The target is a polyketide cyclase/dehydrase from Nocardiaceae, and the binder is a 113-residue nanobody. The site combines a helix and loop near the target's N terminus, a second loop further along, and the end of a helix near the C terminus.

Target sequence: MATPITVEQSRAIPIARRQAFDVTLPIPLTAIFSRRYALLPPIKQVRGQDGIWSRVGQSRTVVTTDGGTMRELLTVVDAPHSFSYRLSDITGPMRPLVDSIDGTWEFVPHGTGTMITWRWTLHSRALGALVMPLITSMWRGYARQALELLSAQLLMPESTEHTPD

Starting nanobody: QVQLQESGGGLVQAGGSLRLSCAASGNTRDFRTAGWYRQAPGKEREFVAAIWVLGATNYADSVKGRFTISRDNAKNTVYLQMNSLKPEDTAVYYCASISGEYWGQGTQVTVSS

Co-folded model of the target and the binder:
């Protein structure tokens, strides 16, 4: 039995923790998982989500552009500190490699802003254990891109009406 | 810190359309995710639609295909275009942040059969 592998990526963002949490938890996944990184595909769509993503026990199906799918279950909401979810019933290219994934987003004060950490714990299948270092290396890059896109959502340029005269 | 003012509610026949507006003022940087909620008499408040500052959206299943949320960031205004209205859409509509931190006063929408 392969030991679960944990991987994470972080970004410091100059925004208050509560605002970072409130934007991130319900954000449509396609807004921040819109780029490929190496063999890791962007998210194409989400199916079966009832209402805003906010409550423990909600589930949805995540569809990636390579045709893979995963069922997501929201398992913990501890506002404004963290939320967690589980990915299961994985189909497509990852199916022979990964049985399930536990995900967590953490929001920790950092100076006047927030350190946002996204973490996965991957429960690999036997075949997947052989390639886990490649998967986690690609995932760190994928997560860096996702955190960059999230930062853009959090750091809205100030929109003001100016009268230069 | 953020003040929200809804407008555009009223009485309309089933099958008709209305457009709601939500103007934000004050510290508008604190209003990054805008949404519409509604509450009918005797019912719990329910989510209708949300929009993020860069244009991502989410809709309740009951309004998909009929309602469209949009945003004009230059005007700090969020809109809800409501088409194909049904009597079941009758409610007070609230503009709000997704966190529930900021709420408008509400605007009544009444759809007659």
């Amino acid at each position: 039995m392969a030991t679960p592998i944990t991987v994470e990526q972080s970004r410091a963002i100059p925004i208050a923790r509560r605002q970072a949490f409130d934007v991130t938890l319900p954000i449509p996944l396609t807004a921040i998982f819109s780029r490929r990184y190496a063999l890791l595909p962007p998210i194409k769509q989400v199916r079966g989500q009832d209402g805003i993503w906010s409550r423990v026990g909600q589930s949805r199906t995540v569809v990636t552009t390579d045709g893979g799918t995963m069922r997501e279950l929201l398992t913990v909401v501890d506002a404004p500190h963290s939320f967690s979810y589980r990915l299961s019933d994985i189909t497509g290219p990852m199916r022979p490699l990964v049985d399930s994934i536990d995900g967590t987003w953490e929001f920790v004060p950092h100076g006047t802003g927030t350190m946002i950490t996204w973490r996965w714990t991957l429960h690999s299948r036997a075949l997947g254990a052989l390639v886990m270092p490649l998967i986690t290396s690609m995932w760190r890059g994928y997560a860096r891109q996702a955190l960059e896109l999230l930062s853009a959502q959090l750091l809205m340029p100030e929109s003001t009406e100016h009268t230069p005269d | 810190q953020v003040q929200l003012q809804e407008s555009g509610g009223g009485l309309v026949q089933a099958g008709g359309s209305l457009r709601l507006s939500c103007a934000a003022s004050g510290n508008t940087r604190d209003f990054r995710t805008a949404g519409w909620y509604r509450q009918a008499p005797g019912k719990e408040r329910e989510f209708v639609a949300a929009i993020w500052v860069l244009g991502a959206t989410n809709y309740a299943d009951s309004v998909k295909g009929r309602f469209t949320i949009s945003r004009d960031n230059a005007k700090n205004t969020v809109y809800l275009q409501m088409n194909s209205l049904k009597p079941e859409d009758t409610a007070v509509y609230y503009c709000a942040s997704i966190s529930g931190e900021y709420w408008g006063q509400g605007t009544q929408v009444t759809v007659s059969s």

Numbering runs sequentially along each chain, not by an antibody scheme. The target presents nonpolar surface at Val23, Pro26, Ile27, Pro28 and Ile52, along with the charged Arg18 and Asp22. All structures and binding effects here are model predictions, and experiments might show otherwise. Each mutant is made from, and compared with, the best design so far, the incumbent.

## Mutant 1: position 98

In CDR3, the change is Ile98 to Asn. The isoleucine rests against target Pro26 and Ile52. The result is a large predicted loss, and the nanobody can no longer be placed reliably. A polar amide is probably a poor partner for those two nonpolar side chains.

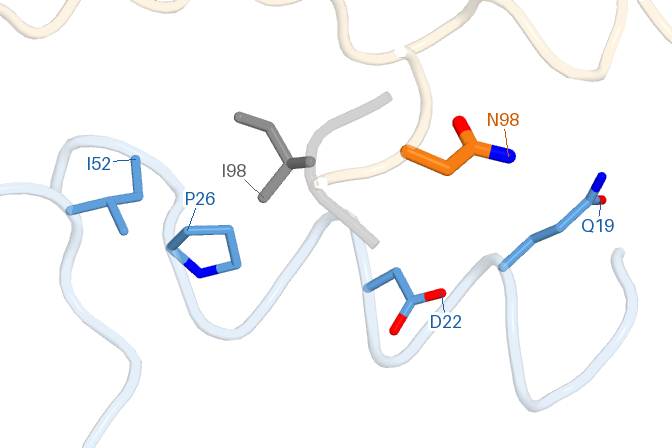
Ile98 to Asn, overlaid on the earlier pose, with the old side chain gray, the new one orange, and target Gln19, Asp22, Pro26 and Ile52 blue. The close-ups each come from a single predicted structure, whose polar contacts are dashed; the description keeps to bonds found in a majority of the models.

## Mutant 2: positions 53, 54 and 58

CDR2 takes Val53 to Leu, Leu54 to Asp and Asn58 to Ile. On the target, Val53 touches Met156, Leu54 meets Ala152 and Gln153, and Asn58 meets Ile52. Together they bring a large predicted loss, with no dependable binding geometry. Putting a charge where leucine packed may be costly, but the changes cannot be separated.

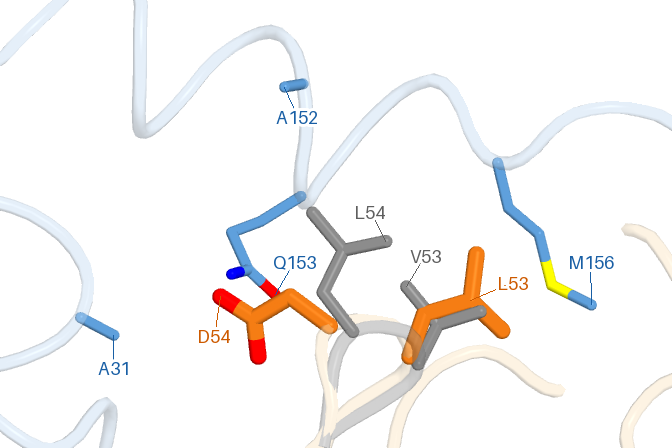
Leu54 to Asp and Val53 to Leu, overlaid on the earlier pose, near target Ala152, Gln153 and Met156.

## Mutant 3: positions 32 and 52

This mutant pairs Arg32 to Ile with Trp52 to Lys. Arg32 lies against target Val23 and hydrogen-bonds to the Leu154 backbone. Trp52 covers target Pro26, Ile27 and Pro28 and hydrogen-bonds to the Val23 backbone. The predicted loss is large, and no clear pose emerges. Isoleucine cannot supply arginine's hydrogen bond and lysine lacks a broad ring, so either could be responsible.

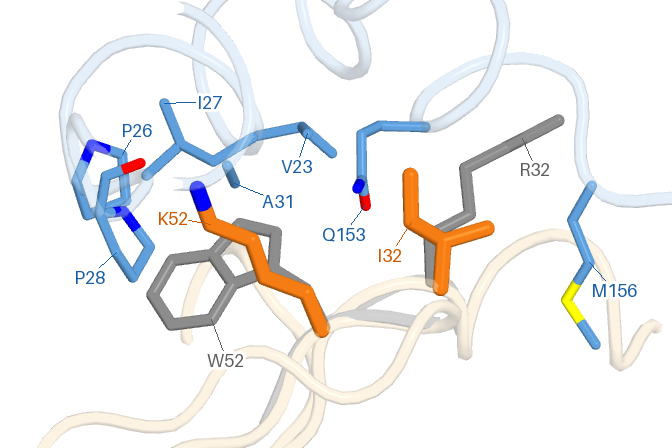
Trp52 to Lys and Arg32 to Ile, overlaid on the earlier pose, beside target Val23, Pro26, Ile27 and Pro28.

## Mutant 4: positions 29, 52 and 101

Here the changes are Arg29 to Phe, Trp52 to Phe and Glu101 to Arg. Arg29 grazes target Glu158, Trp52 sits on the proline loop, and Glu101 has no consistent partner. A large predicted loss follows, leaving the placement uncertain. I suspect position 52, which has the most contact to lose, though it is not isolated here.

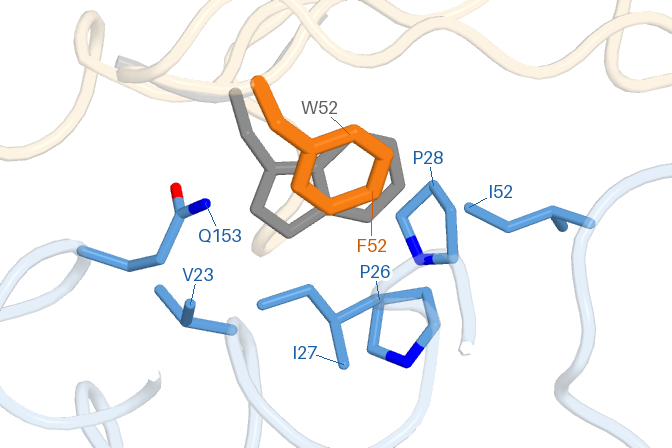
Trp52 to Phe, with target Val23, Pro26, Ile27 and Pro28.

## Mutant 5: positions 29, 58 and 99

Arg29 to His comes with Asn58 to Tyr and Ser99 to Thr. The old residues touch target Glu158 (faintly), Ile52 and Asp22, respectively. This gives a predicted gain, and the mutant replaces the starting design as incumbent.

Tyr58 packs against target Gln49, Gly51 and Ile52 and hydrogen-bonds to the backbones of the first two, while binder Phe47 loses touch with Gly51. Thr99 adds a hydrogen bond to target Asp22, and His29 only brushes Gln19. The tyrosine's reach and hydroxyl make it the likeliest contributor, but the gain belongs to the set.

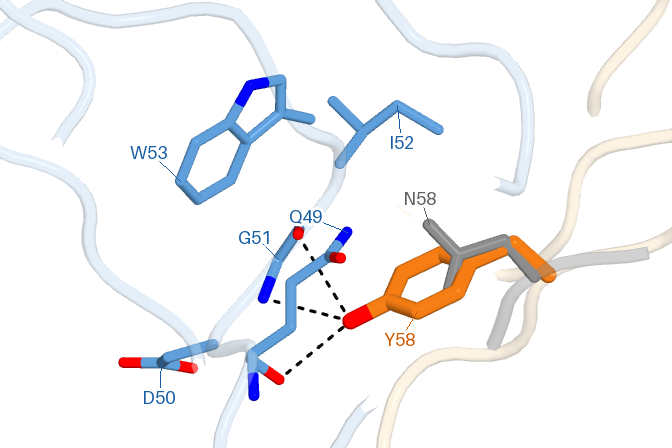
Asn58 to Tyr, beside target Gln49, Asp50, Gly51 and Ile52.

## Mutant 6: positions 99 and 101

Next are Thr99 to Ser and Glu101 to Arg. Thr99 touches and hydrogen-bonds to target Asp22, while Glu101 holds its negative charge near that same aspartate. The pair yields a predicted gain, and both changes are carried forward.

Ser99 keeps the threonine's interactions. Arg101 lies against target Arg18, exchanging one like-charge neighbor for another. Relief of the repulsion with Asp22 plausibly outweighs that cost, although neither change is tested alone.

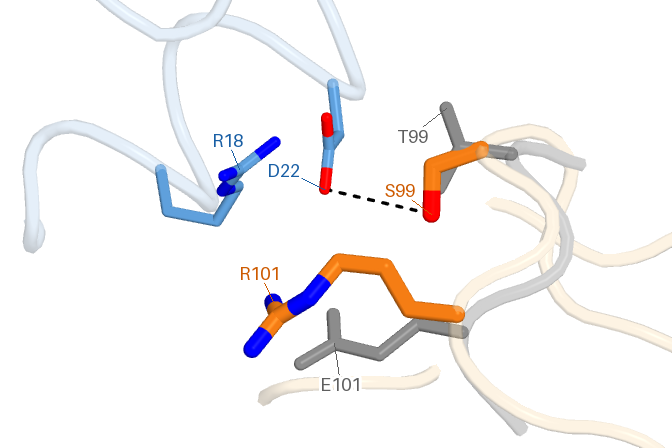
Glu101 to Arg and Thr99 to Ser, with target Arg18 and Asp22.

## Mutant 7: position 52

Trp52 to Phe now stands alone, replacing the ring that covers the target's proline loop and bonds to its Val23 backbone. It causes a large predicted loss, with no trustworthy pose. Phenylalanine is smaller and lacks the indole NH, which suggests that aromatic character alone is insufficient here.

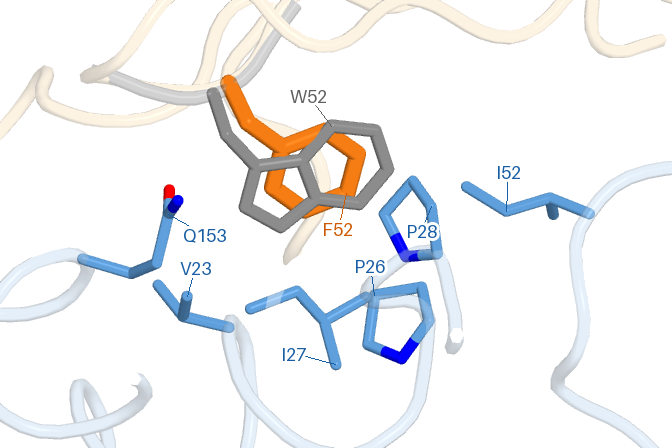
Trp52 to Phe, near target Val23 and the loop from Pro26 to Pro28.

## Mutant 8: position 58

Tyr58 to Gln replaces the residue that spans target Gln49, Gly51 and Ile52 and makes two backbone hydrogen bonds. The outcome is a predicted loss. Gln58 retains only the bond to Gly51. Elsewhere, binder Arg32 and Ser99 lose hydrogen bonds to target Gln19 and Asp22, respectively. A flexible amide apparently reaches the loop but cannot reproduce the ring's packing.

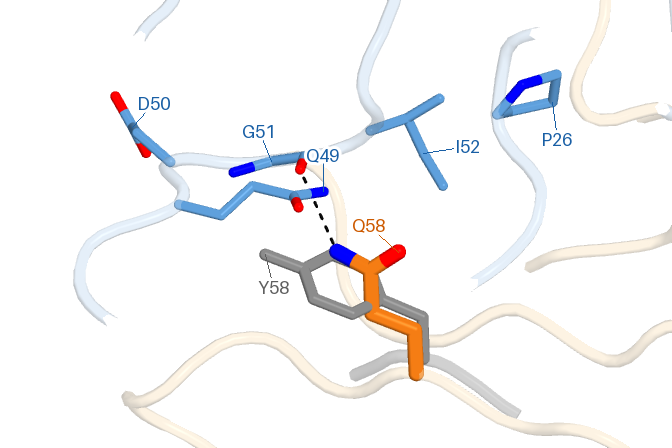
Tyr58 to Gln, with target Gln49, Gly51 and Ile52.

## Mutant 9: positions 52 and 58

Trp52 to Phe and Tyr58 to Gln are combined, altering the residues on the target's proline loop and its Gln49 to Ile52 loop. The predicted loss is large and the binding geometry unresolved, much as with the position 52 change alone.

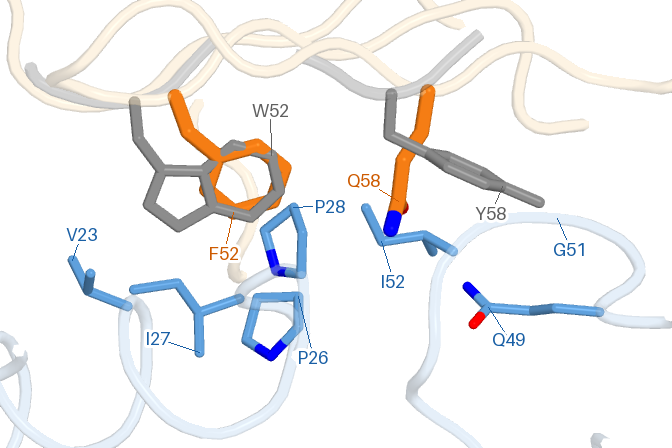
Trp52 to Phe and Tyr58 to Gln, with target Val23, Pro26, Pro28, Gln49 and Gly51.

## Mutant 10: position 33

In CDR1, Thr33 to Ala trims a side chain that rests on target Val23. A predicted gain makes this the new incumbent. Ala33 hardly reaches Val23, and binder Arg32 loses its hydrogen bond to target Gln19. These contacts do not explain the gain; perhaps the smaller residue lets its neighbors settle more comfortably.

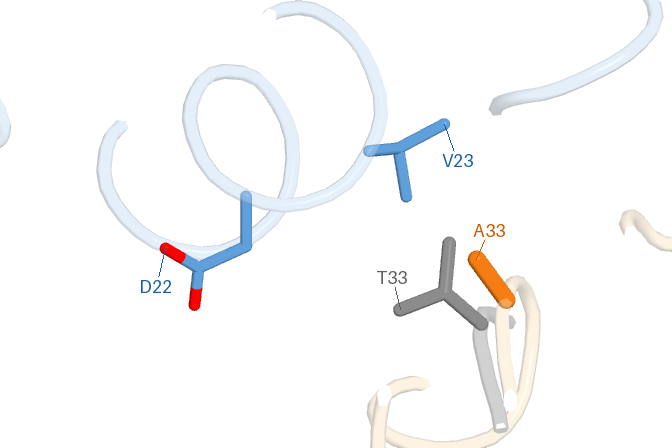
Thr33 to Ala, beside target Asp22 and Val23.

## Mutant 11: position 52, alongside Ala33

Trp52 to Phe is made in the new background, where tryptophan still holds the target's Val23 backbone and proline loop. It is a predicted loss, though a smaller one than before. This time the phenylalanine can be placed: it packs against target Val23, Pro26, Ile27 and Pro28, and binder Asp30 gains a salt bridge to target Arg18. With the packing largely preserved, the missing backbone hydrogen bond is the likely cost.

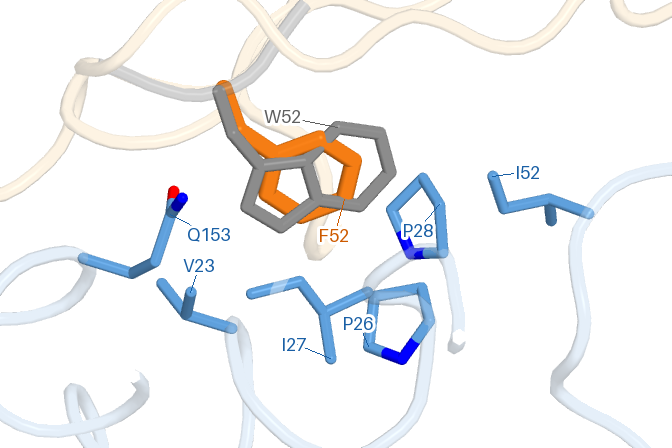
Trp52 to Phe, among target Val23, Pro26, Ile27, Pro28 and Ile52.

## Mutant 12: positions 28 and 29

Thr28 to Ile and His29 to Arg alter residues that skim target Met156 and Gln19, respectively. Predicted binding is essentially unchanged, so the incumbent stays. Ile28 now meets target Ser159 and Thr160, and Arg29 forms a salt bridge with Glu158. These partners lie in the target's tail, where mobility and exposure to water may make contacts worth little.

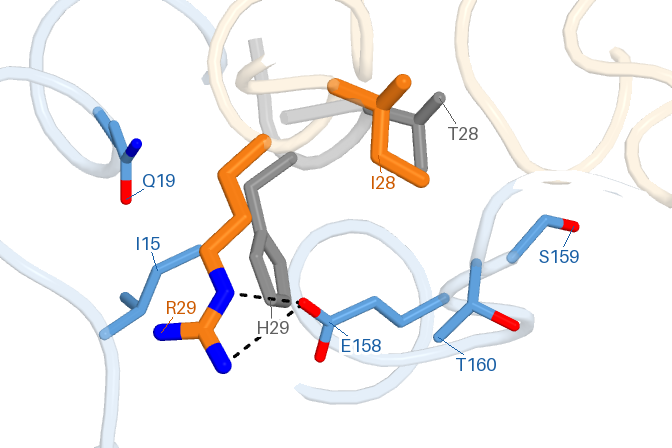
His29 to Arg and Thr28 to Ile, with target Gln19, Glu158, Ser159 and Thr160.

## Mutant 13: positions 32 and 52

The changes are Arg32 to Tyr and Trp52 to Leu. Arg32 by now touches target Val23, Leu154 and Met156, Trp52 covers the proline loop, and each bonds to the target's backbone. A large predicted loss results, without a convincing pose. Leucine cannot make the indole's hydrogen bond, and tyrosine may fit arginine's place poorly, but their shares are unknown.

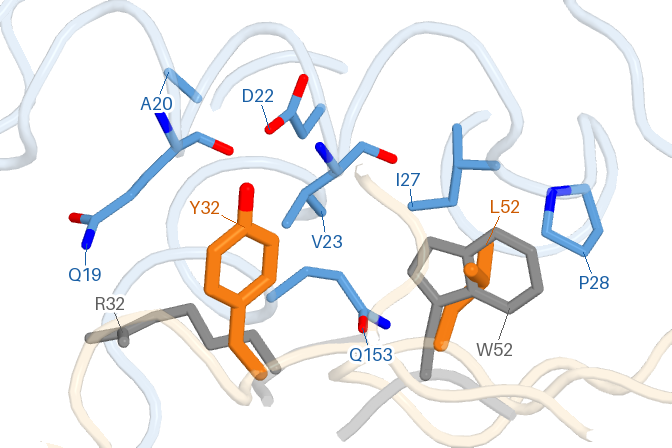
Arg32 to Tyr and Trp52 to Leu, overlaid on the earlier pose, near target Gln19, Val23, Ile27 and Pro28.

## Mutant 14: positions 32, 52 and 53

Arg32 to Gly, Trp52 to Phe and Val53 to Leu come together. The first two residues bond to the target backbone at Leu154 and Val23, and Val53 touches target Gln153 and Met156. Again the predicted loss is large, with no reliable placement. Removing both backbone hydrogen bonds, along with all of arginine's side-chain packing, is a plausible cause.

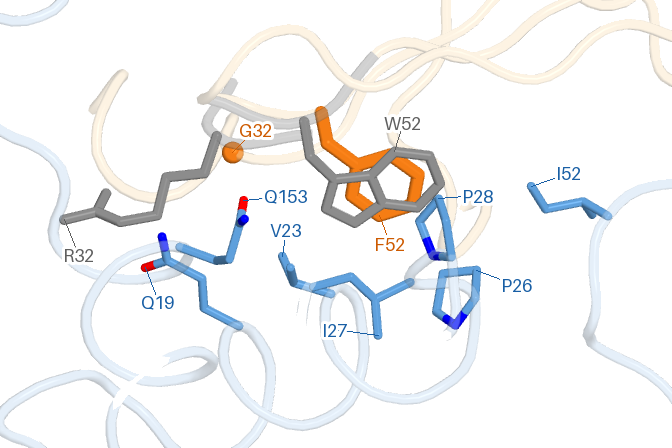
Trp52 to Phe and Arg32 to Gly, with target Gln19, Val23, Pro26 and Pro28.

## Mutant 15: positions 53, 54 and 58

This mutant carries Val53 to Met, Leu54 to Met and Tyr58 to His. Between them, Val53 and Leu54 cover target Ala152, Gln153 and Met156, while Tyr58 lies along the Gln49 loop. The prediction comes out about level, and the changes are not kept.

Met53 touches target Met156, and Met54 touches Gln153. His58 hydrogen-bonds to target Gln49 and the Gly51 backbone. Binder Phe47 regains contact with Gly51, while binder Arg32 loses Met156. The replacements seem to preserve enough of the original chemistry to break even.

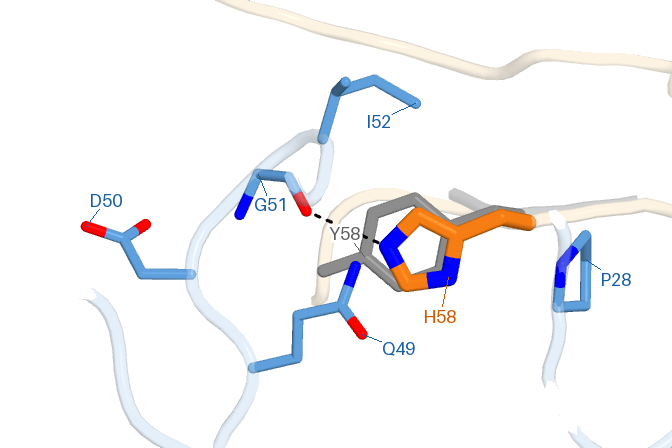
Tyr58 to His, beside target Gln49, Asp50, Gly51 and Ile52.

## Mutant 16: position 28

Thr28 to Ile is tried by itself, at a position in marginal contact with target Met156. There is no appreciable predicted gain or loss, and the incumbent stands. Ile28 just grazes target Glu161, while binder Arg32 picks up contact with target Ile15 and a hydrogen bond to Gln19. Position 28 looks peripheral.

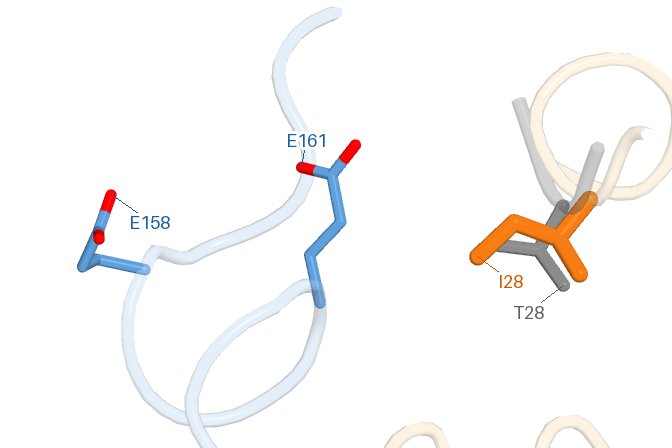
Thr28 to Ile, with target Glu158 and Glu161.

## Mutant 17: position 52

Trp52 to Asn puts an amide where the indole meets the target's Val23 backbone and proline loop. The predicted loss is large, and the pose becomes uncertain. Asparagine can donate a hydrogen bond, but it is probably too short to make this one or to cover the prolines.

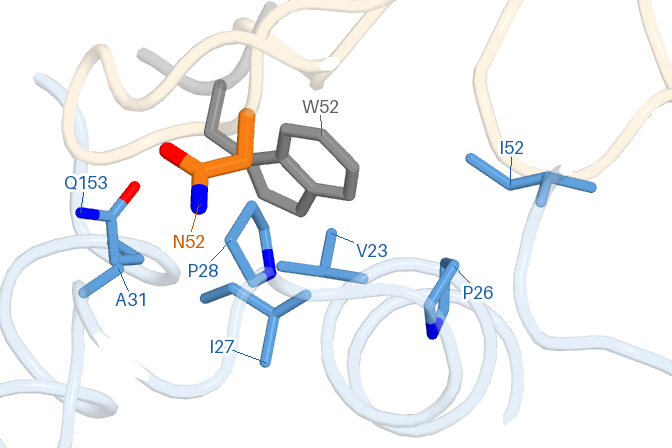
Trp52 to Asn, overlaid on the earlier pose, with target Val23, Pro26, Ile27 and Pro28.

## Mutant 18: positions 29, 52 and 99

His29 to Asn joins Trp52 to Phe and Ser99 to Tyr. On the target, His29 brushes Gln19, Trp52 holds Val23 and the proline loop, and Ser99 touches Asp22. The combination gives a large predicted loss.

Asn29 remains marginal, Phe52 packs without the backbone hydrogen bond, and Tyr99 spreads over target Phe21, Asp22 and Leu25. The loss exceeds that of Trp52 to Phe alone in this background, so the other changes may add to it, perhaps through crowding at position 99.

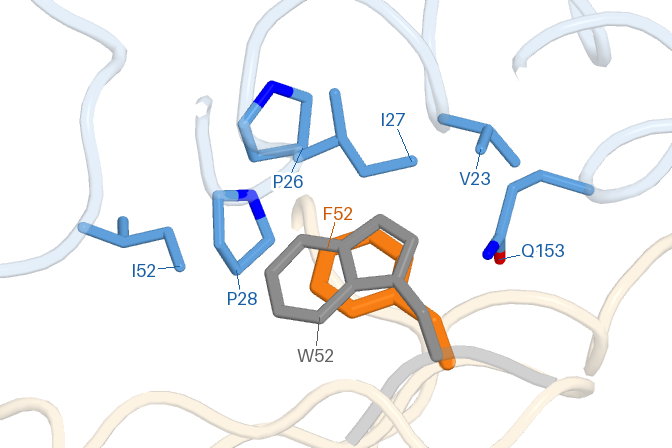
Trp52 to Phe, shown with target Val23, Pro26, Ile27, Pro28 and Gln153.

## What the target wants

The best design overall is mutant 10, a large predicted gain over the start, with a confidently modelled interface. It carries Arg29 to His, Thr33 to Ala, Asn58 to Tyr and Glu101 to Arg.

Final nanobody: QVQLQESGGGLVQAGGSLRLSCAASGNTHDFRAAGWYRQAPGKEREFVAAIWVLGATYYADSVKGRFTISRDNAKNTVYLQMNSLKPEDTAVYYCASISGRYWGQGTQVTVSS

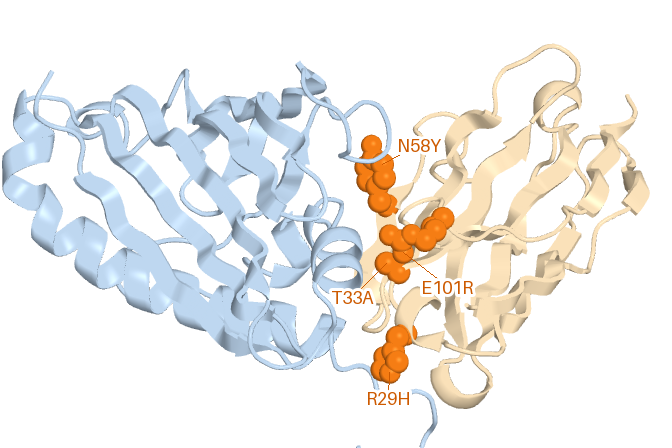
The whole final complex, with the target pale blue, the binder pale orange, and side chains that differ from the start as orange spheres.

The predictions most consistently favor tryptophan at binder position 52, where one ring covers the target's proline loop and bonds to the Val23 backbone. They also favor nonpolar Ile98 against target Pro26 and Ile52, and a hydrogen-bonding ring at 58: tyrosine, or possibly histidine. Binder Arg32 looks worth keeping, although it is only ever changed together with Trp52.

Around that core, the predictions prefer alanine to threonine at 33 and, with less certainty, favor nonpolar side chains at 53 and 54 and a small polar one at 99. Arginine seems preferable to glutamate at 101, and in the final model it forms a salt bridge with target Asp22. They argue against replacing Trp52 or putting an amide at 98 or 58, and they offer little reward for extra contacts with the target's tail.